Substitutions in an antibody Fv directed at the phosphocarrier protein HPr

The target is HPr from Lachnospiraceae: MKQFDFVVQASVGIHARPAMQLVNLTRKFQSNIKLSYNGNSANAKNIVSVLMLRANQGAEVVFLINGPDEEEAYKQLQEFCETNL

The starting Fv is: VH: QVQLVQSGAEVKKPGASVKVSCKASGYTFTSYLINWMRQAPGQGLEWMGWIVPAIGEPTYADKFQGRVTFTLDTSISTAYMELSRLRSDDTAVYYCARALNNGGVGNFAYWGQGTLVTVSS VL: DVVMTQSPLSLPVTLGQPASISCRSSQSLDVSEGDDFLHWYLQKPGQSPQLLIYLASNRASGVPDRFSGSGSGTDFTLKISRVEAEDVGVYYCMQSWDLPLTFGQGTKLEIK

This is the structural model for those sequences.
Amino acid sequence: MKQFDFVVQASVGIHARPAMQLVNLTRKFQSNIKLSYNGNSANAKNIVSVLMLRANQGAEVVFLINGPDEEEAYKQLQEFCETNL
Amino acid sequence: QVQLVQSGAEVKKPGASVKVSCKASGYTFTSYLINWMRQAPGQGLEWMGWIVPAIGEPTYADKFQGRVTFTLDTSISTAYMELSRLRSDDTAVYYCARALNNGGVGNFAYWGQGTLVTVSS
Amino acid sequence: DVVMTQSPLSLPVTLGQPASISCRSSQSLDVSEGDDFLHWYLQKPGQSPQLLIYLASNRASGVPDRFSGSGSGTDFTLKISRVEAEDVGVYYCMQSWDLPLTFGQGTKLEIK
């Protein structure tokens, strides 16, 4: 299991294009990926659940990654967040 | 059995607005995006945007920003698309669609039957 | 915007013969070594579009196995191994890599 926190920098937050691209990335991995914000969690492979978090700019979110490819998912998700969120 | 049933054809004058409905059945309405596309006569398909039914949050393609509004009535599992300041080149069949699964974007397995909107003077 | 280019735009085919439709994207649809975010639709005359292939190569439920999708990155192909009369219509590719979602201009398949 891998975990990291991230503070959303993107002005649009985790919505629209960033949300779609996040889900496109997470669905590549066999690992379960959970995104949490403000006491709520989403399956990060489910676009509706991600959008329902309403994680706007400045939101502190937590990724939880568990599965056979969790190391690669962890690396790629951190890069994605730094570049796109 | 998933179904999306749209409102009937409309004829409008330039400058008017139109509101197309899309009634969903056979699934949990709030679990899936509703996407809107259009197709001008003899032309290809064009994505207009989507709405998140659980929270009412729309995303619009830039081309339609400022003229299109997506709304919902979750009590009757219905999505609406309203296009304002109509022009003759808004004449098209308008479709609602839902993805195959609730993680998917772009794999639209379920489409409404389409609503022809004709804009003519 | 990601531009999707289909070839040919018109495809007359003899019944029982194979058909092939090309789709090229203006940018890669691969999220760094994974599924390609490219989908194929058929719009039969007078009907709504129907999903044929999703994520480049997966057949949608109920789609005959004479339809297959292949390709990656920027170049994709839809193949029909033996064209039947019910295959007549316009075929569209569509990308879901980036917003706005964009369709190819369509390929009209006709029986000659």
């Amino acid at each position: 299991m891998k975990q990291f926190d991230f503070v959303v920098q993107a002005s649009v937050g985790i919505h629209a294009r960033p949300a779609m691209q996040l889900v496109n990335l997470t669905r590549k991995f066999q690992s379960n990926i959970k995104l949490s914000y403000n006491g709520n969690s989403a399956n990060a492979k489910n676009i509706v659940s991600v959008l329902m978090l309403r994680a706007n700019q400045g939101a502190e979110v937590v990724f939880l990654i568990n599965g056979p490819d969790e190391e690669e998912a962890y690396k790629q998700l951190q890069e994605f967040c730094e570049t796109n969120l | 059995q998933v179904q999306l049933v749209q409102s009937g054809a409309e004829v409008k004058k330039p400058g008017a607005s139109v509101k197309v409905s899309c009634k969903a059945s056979g699934y949990t309405f709030t679990s899936y995006l509703i996407n809107w596309m259009r197709q001008a006569p003899g032309q290809g398909l064009e994505w207009m945007g989507w709405i998140v039914p659980a929270i009412g949050e729309p995303t619009y393609a830039d081309k339609f920003q400022g003229r299109v509004t997506f709304t919902l009535d979750t009590s009757i599992s219905t999505a609406y698309m309203e296009l304002s300041r109509l022009r003759s080149d808004d004449t098209a069949v308008y479709y609602c669609a839902r993805a195959l699964n609730n993680g998917g974007v772009g794999n639209f397995a379920y489409w409404g039957q389409g609503t022809l909107v004709t804009v003519s003077s | 915007d990601v531009v999707m280019t289909q070839s040919p735009l018109s495809l007359p085919v003899t019944l029982g013969q194979p058909a092939s439709i090309s789709c090229r994207s203006s940018q890669s649809l691969d999220v760094s070594e994974g599924d390609d975010f490219l989908h194929w639709y058929l719009q039969k005359p007078g009907q709504s579009p129907q999903l044929l292939i999703y994520l480049a190569s997966n057949r949608a439920s109920g789609v005959p196995d004479r339809f297959s999708g292949s390709g990656s990155g920027t170049d994709f192909t839809l193949k029909i191994s033996r064209v039947e009369a019910e295959d007549v219509g316009v075929y569209y590719c569509m990308q879901s890599w980036d917003l706005p979602l964009t369709f190819g201009q369509g390929t009209k398949l006709e029986i000659k």

Numbering runs sequentially along each chain; antibody residues are marked heavy or light, and the rest belong to HPr. All structures and binding effects here are predicted by computation, and none has been measured.

The site spans two helical stretches and the adjoining loops. One stretch presents the hydrophobic I47, V48, L51 and M52 to the heavy chain. The other, from R17 to K28, is more polar and faces mainly the light chain, although the heavy chain also reaches M20 and R27.

Heavy L33R, in CDR-H1, is predicted to weaken binding greatly. The leucine rests against I47 and V48, whereas the arginine variant cannot be placed reliably on the target. Presumably a long, charged side chain is hard to accommodate against two aliphatic residues. Leucine stays.

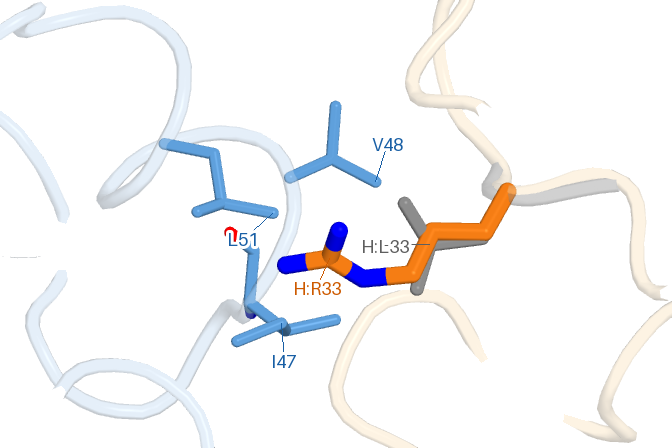
Heavy L33R laid onto the earlier design's pose, with the old side chain gray, the new one orange, and target I47, V48 and L51 blue. Here and below, any dashes link polar atoms that lie close in one sampled model; the text follows the consensus of the predictions, so the two can differ.

With light D98R, in CDR-L3, predicted affinity is lower. The aspartate lies against R17 and forms a salt bridge with it, while the arginine only grazes M20 and Q21. Turning a complementary pair into two positive charges is the likely cost, and the substitution is dropped.

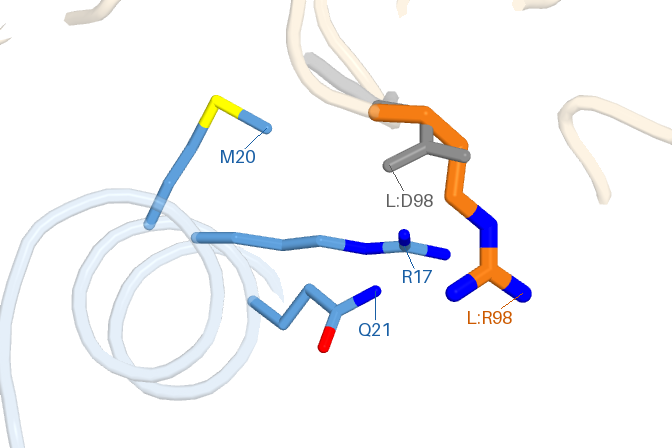
Light D98R with target R17, M20 and Q21.

Heavy E57H, in CDR-H2, leaves predicted binding essentially unchanged. The glutamate's hydrogen bond to H15 gives way to a marginal contact between the histidine and R54, which suggests that the bond is worth little on balance. The starting design stands.

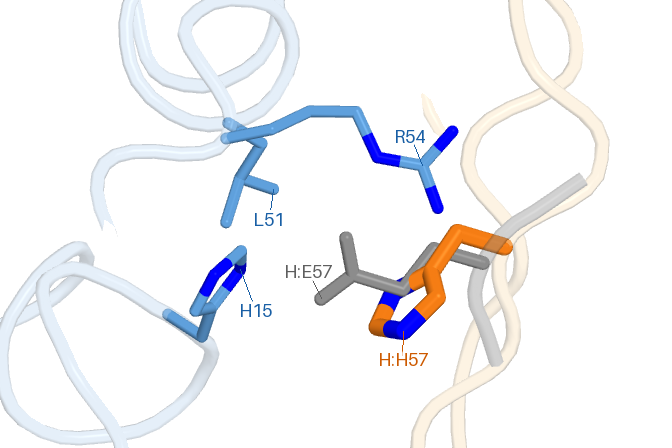
Heavy E57H near target H15, L51 and R54.

Light L101V, in CDR-L3, is predicted to bind about as tightly as the start. Leucine just reaches M20, and the shorter valine has no persistent contact, so there seems little to lose. Heavy N102 gains a main-chain hydrogen bond with I47, to no evident benefit, and the variant is not kept.

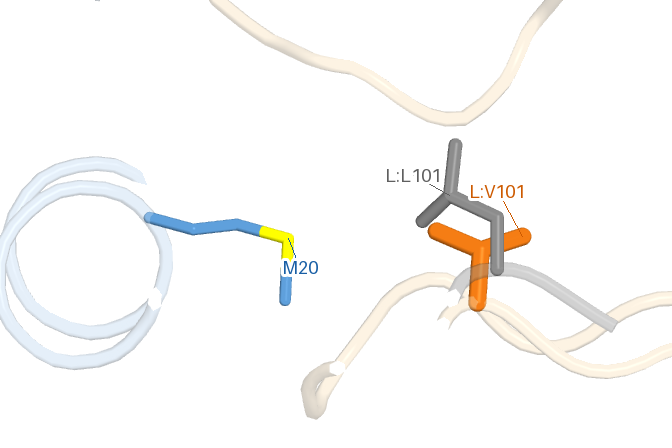
Light L101V and target M20.

Light L99Y, in the same loop, reduces predicted binding. Leucine fits against A16, R17 and M20, but tyrosine retains only R17, perhaps because its ring is the wrong shape for that spot. Light S32 also loses a hydrogen bond to K28. New contacts from light W97, D98 and L101 do not compensate, so leucine remains.

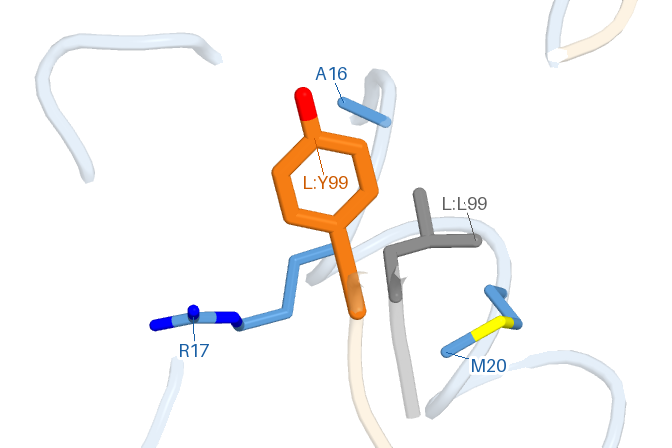
Light L99Y beside target A16, R17 and M20.

The light L101Q variant is predicted to bind more weakly and is set aside. Glutamine makes fuller contact with M20 than leucine does, and light W97 settles against N24, while light S32 loses a hydrogen bond to K28. Since valine is tolerated here, the penalty may come from pressing a polar amide against methionine.

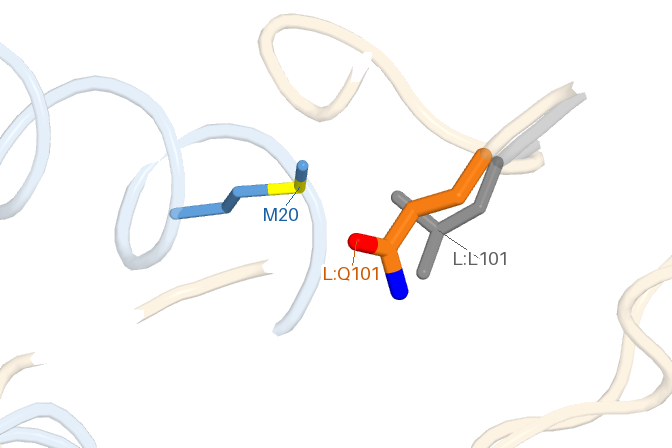
Light L101Q next to target M20.

For light L99I, predicted affinity is far lower. Isoleucine meets the same A16, R17 and M20 as leucine, and the only contact lost is the backbone hydrogen bond from light S32 to K28. That hardly explains so large a drop. Taken with the tyrosine result, it suggests a need for leucine's particular shape, and leucine is retained.

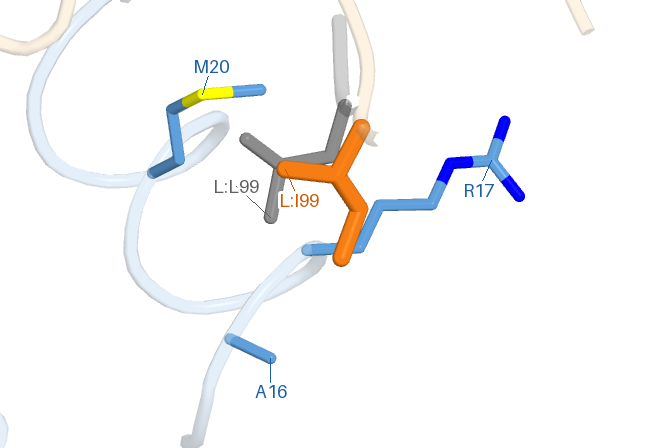
Light L99I with target A16, R17 and M20.

Light S32T, in CDR-L1, makes no appreciable difference to predicted binding and is not adopted. Serine hydrogen-bonds to K28 and Q76, with a backbone bond to K28 as well, whereas threonine merely brushes both. These bonds appear dispensable, which makes their loss a poor explanation for the earlier declines.

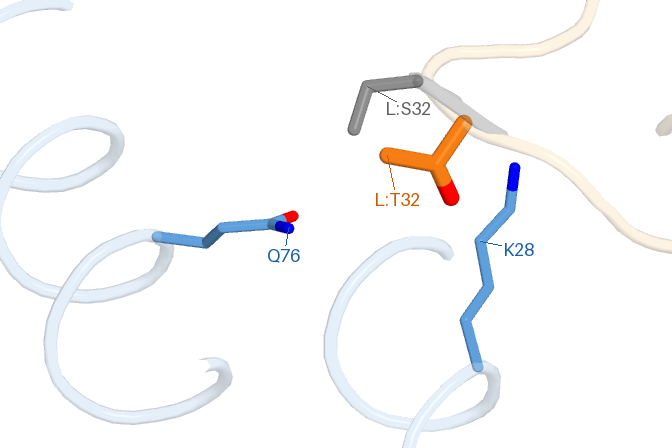
Light S32T near target K28 and Q76.

Light E33G, the next residue along, is predicted to strengthen binding. The glutamate only skims K28, the glycine has no lasting contact, and light S32 gives up a hydrogen bond to K28. The contacts do not account for the gain, though glycine might let the loop adopt a more relaxed conformation. This becomes the best design so far and the basis for comparison.

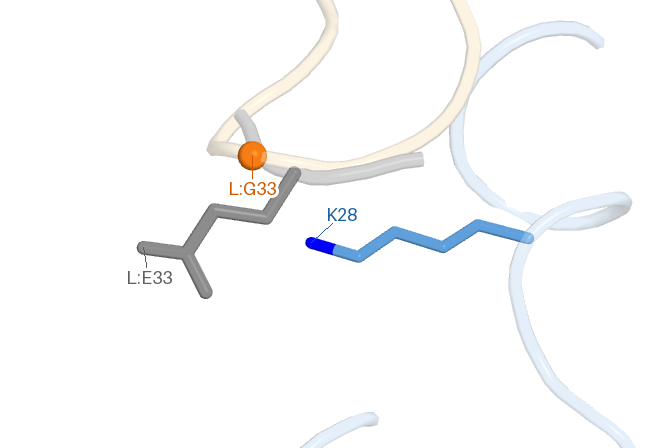
Light E33G and target K28.

On that background, light D98Y sharply reduces predicted binding. Tyrosine removes the charge that pairs with R17 and adds a bulky ring, either of which could matter. The modelled complex is too uncertain to assign new contacts, and aspartate stays.

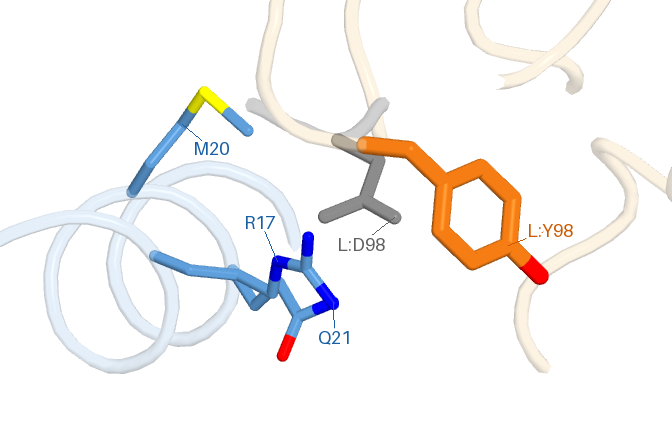
Light D98Y beside target R17, M20 and Q21.

Heavy L33Q is predicted to bind much more weakly than the best design so far. As with arginine, no dependable binding geometry emerges. Glutamine is neutral and close to leucine in size, so the inference is that I47 and V48 disfavor a polar partner even without a charge. The variant is discarded.

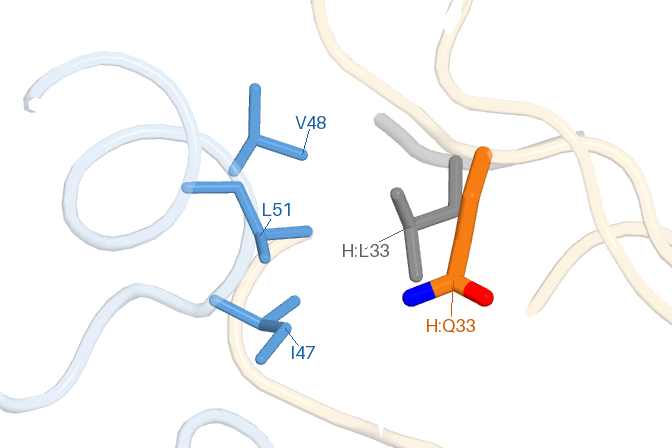
Heavy L33Q with target I47, V48 and L51.

With heavy N101G, in CDR-H3, predicted affinity is about the same. Asparagine hydrogen-bonds to R27, and glycine makes no consistent contact. Either that bond contributes little or the added backbone freedom offsets its loss. The substitution is not carried forward.

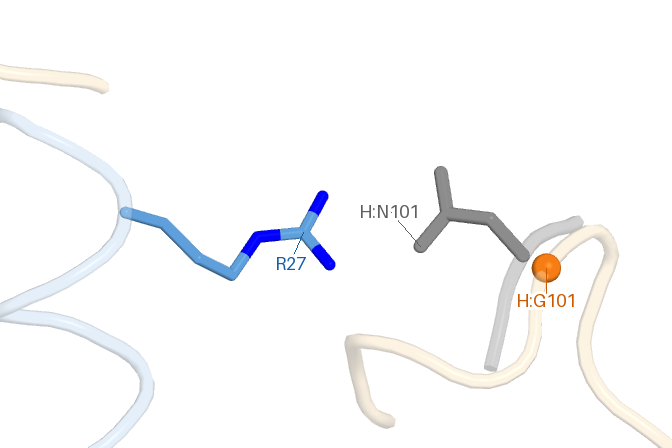
Heavy N101G and target R27.

Heavy N101Y is predicted to weaken binding severely. Tyrosine lies against R27 in place of the hydrogen bond, and heavy T59 picks up a contact with A16. Because glycine gives up the same bond harmlessly, the bulk of the ring is the more plausible problem. Asparagine remains.

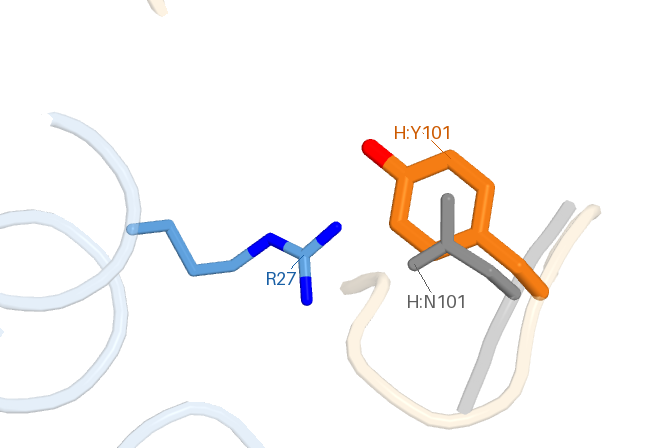
Heavy N101Y next to target R27.

Heavy L33P is far inferior by the score and is rejected. Proline keeps the contact with I47 but loses V48, and in CDR-H2 heavy A54 leaves M52, heavy I55 leaves R54, and heavy E57 loses its bond to H15. Heavy V52 reaches V48, and light D30 and D35 engage K28, without making up the difference. A nonpolar residue is apparently insufficient here unless it has something like leucine's reach and backbone geometry.

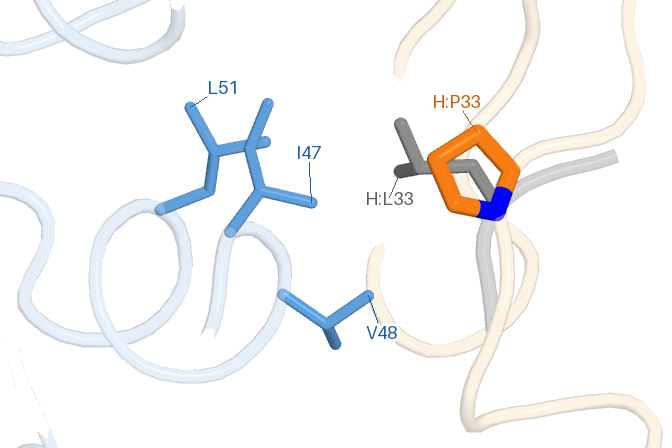
Heavy L33P near target I47, V48 and L51.

Light D98W lowers predicted affinity. The salt bridge to R17 is replaced by glancing contacts with R17, M20 and Q21. Light D35 and W97 gain contacts, while heavy I55 parts from R54 and light V31 from L25. Arginine, tyrosine and tryptophan all remove the negative charge and add bulk, so a small acid seems best suited, and aspartate is kept.

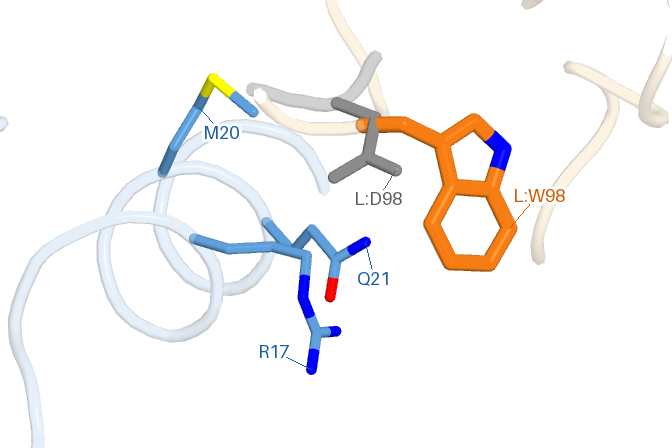
Light D98W with target R17, M20 and Q21.

Light W97I, also in CDR-L3, is predicted to bind more tightly. Both side chains sit at the fringe of M20, Q21 and N24, and heavy W50 loses its contact with M20, so the contacts offer no clear reason. A smaller residue may simply be easier to accommodate. It joins light E33G in the best design so far.

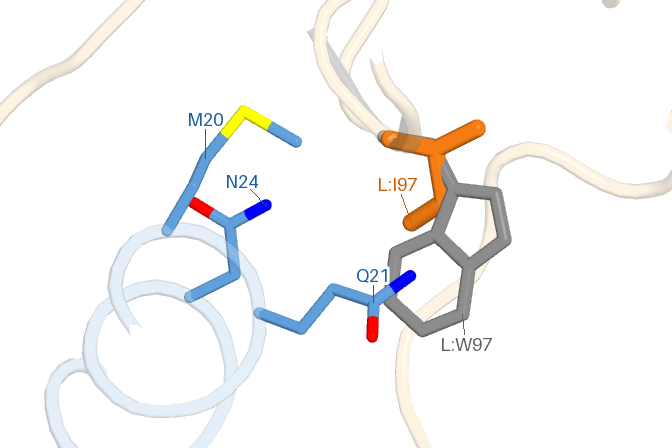
Light W97I beside target M20, Q21 and N24.

Heavy G103E, in CDR-H3, improves predicted binding. Glycine already hydrogen-bonds to R27 through its backbone, and glutamate preserves that bond while adding a salt bridge to the same arginine. The neighboring heavy N102 also comes to rest against I47 and V48. Both the charge pairing and the closer fit plausibly contribute, and the substitution is kept.

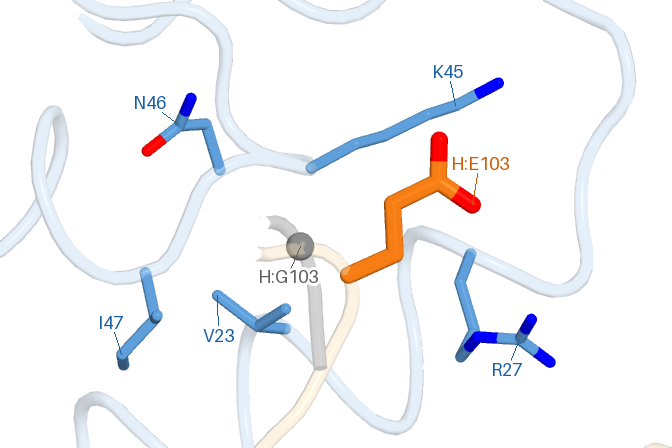
Heavy G103E among target V23, R27, K45, N46 and I47.

The best design overall combines light E33G, light W97I and heavy G103E. Its interface is modelled with confidence, and its predicted affinity is far higher than that of the start.

Its sequence is: VH: QVQLVQSGAEVKKPGASVKVSCKASGYTFTSYLINWMRQAPGQGLEWMGWIVPAIGEPTYADKFQGRVTFTLDTSISTAYMELSRLRSDDTAVYYCARALNNEGVGNFAYWGQGTLVTVSS VL: DVVMTQSPLSLPVTLGQPASISCRSSQSLDVSGGDDFLHWYLQKPGQSPQLLIYLASNRASGVPDRFSGSGSGTDFTLKISRVEAEDVGVYYCMQSIDLPLTFGQGTKLEIK

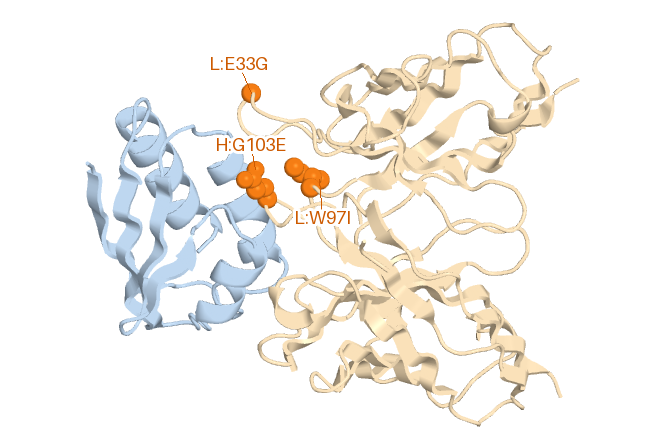
The final complex, with HPr pale blue, the Fv pale orange, and the side chains that differ from the start as orange spheres.

Against this target, the predictions favor well-fitted aliphatic side chains on the hydrophobic surfaces and acids opposite R17 and R27. Leucine is preferred at heavy 33, against I47 and V48, and at light 99, against A16, R17 and M20, where even isoleucine is a poor substitute. Heavy W50, V52, A54, I55 and V105 extend the nonpolar contact in the model, though no variant tests them. Light D98 supplies the charge for R17, and heavy E103, joined by light D35, does so for R27. At the margins, glycine at light 33 and isoleucine at light 97 are favored over the larger starting residues, while the hydrogen bonds of heavy E57, heavy N101 and light S32 appear to matter little.

The predictions argue against polar residues or proline at heavy 33, a positive charge or an aromatic ring at light 98, a change of shape at light 99, glutamine at light 101, and a bulky ring at heavy 101. Several variants gain contacts and still have lower predicted affinity, so a new contact is best judged by whether its shape and chemistry suit the surface it meets.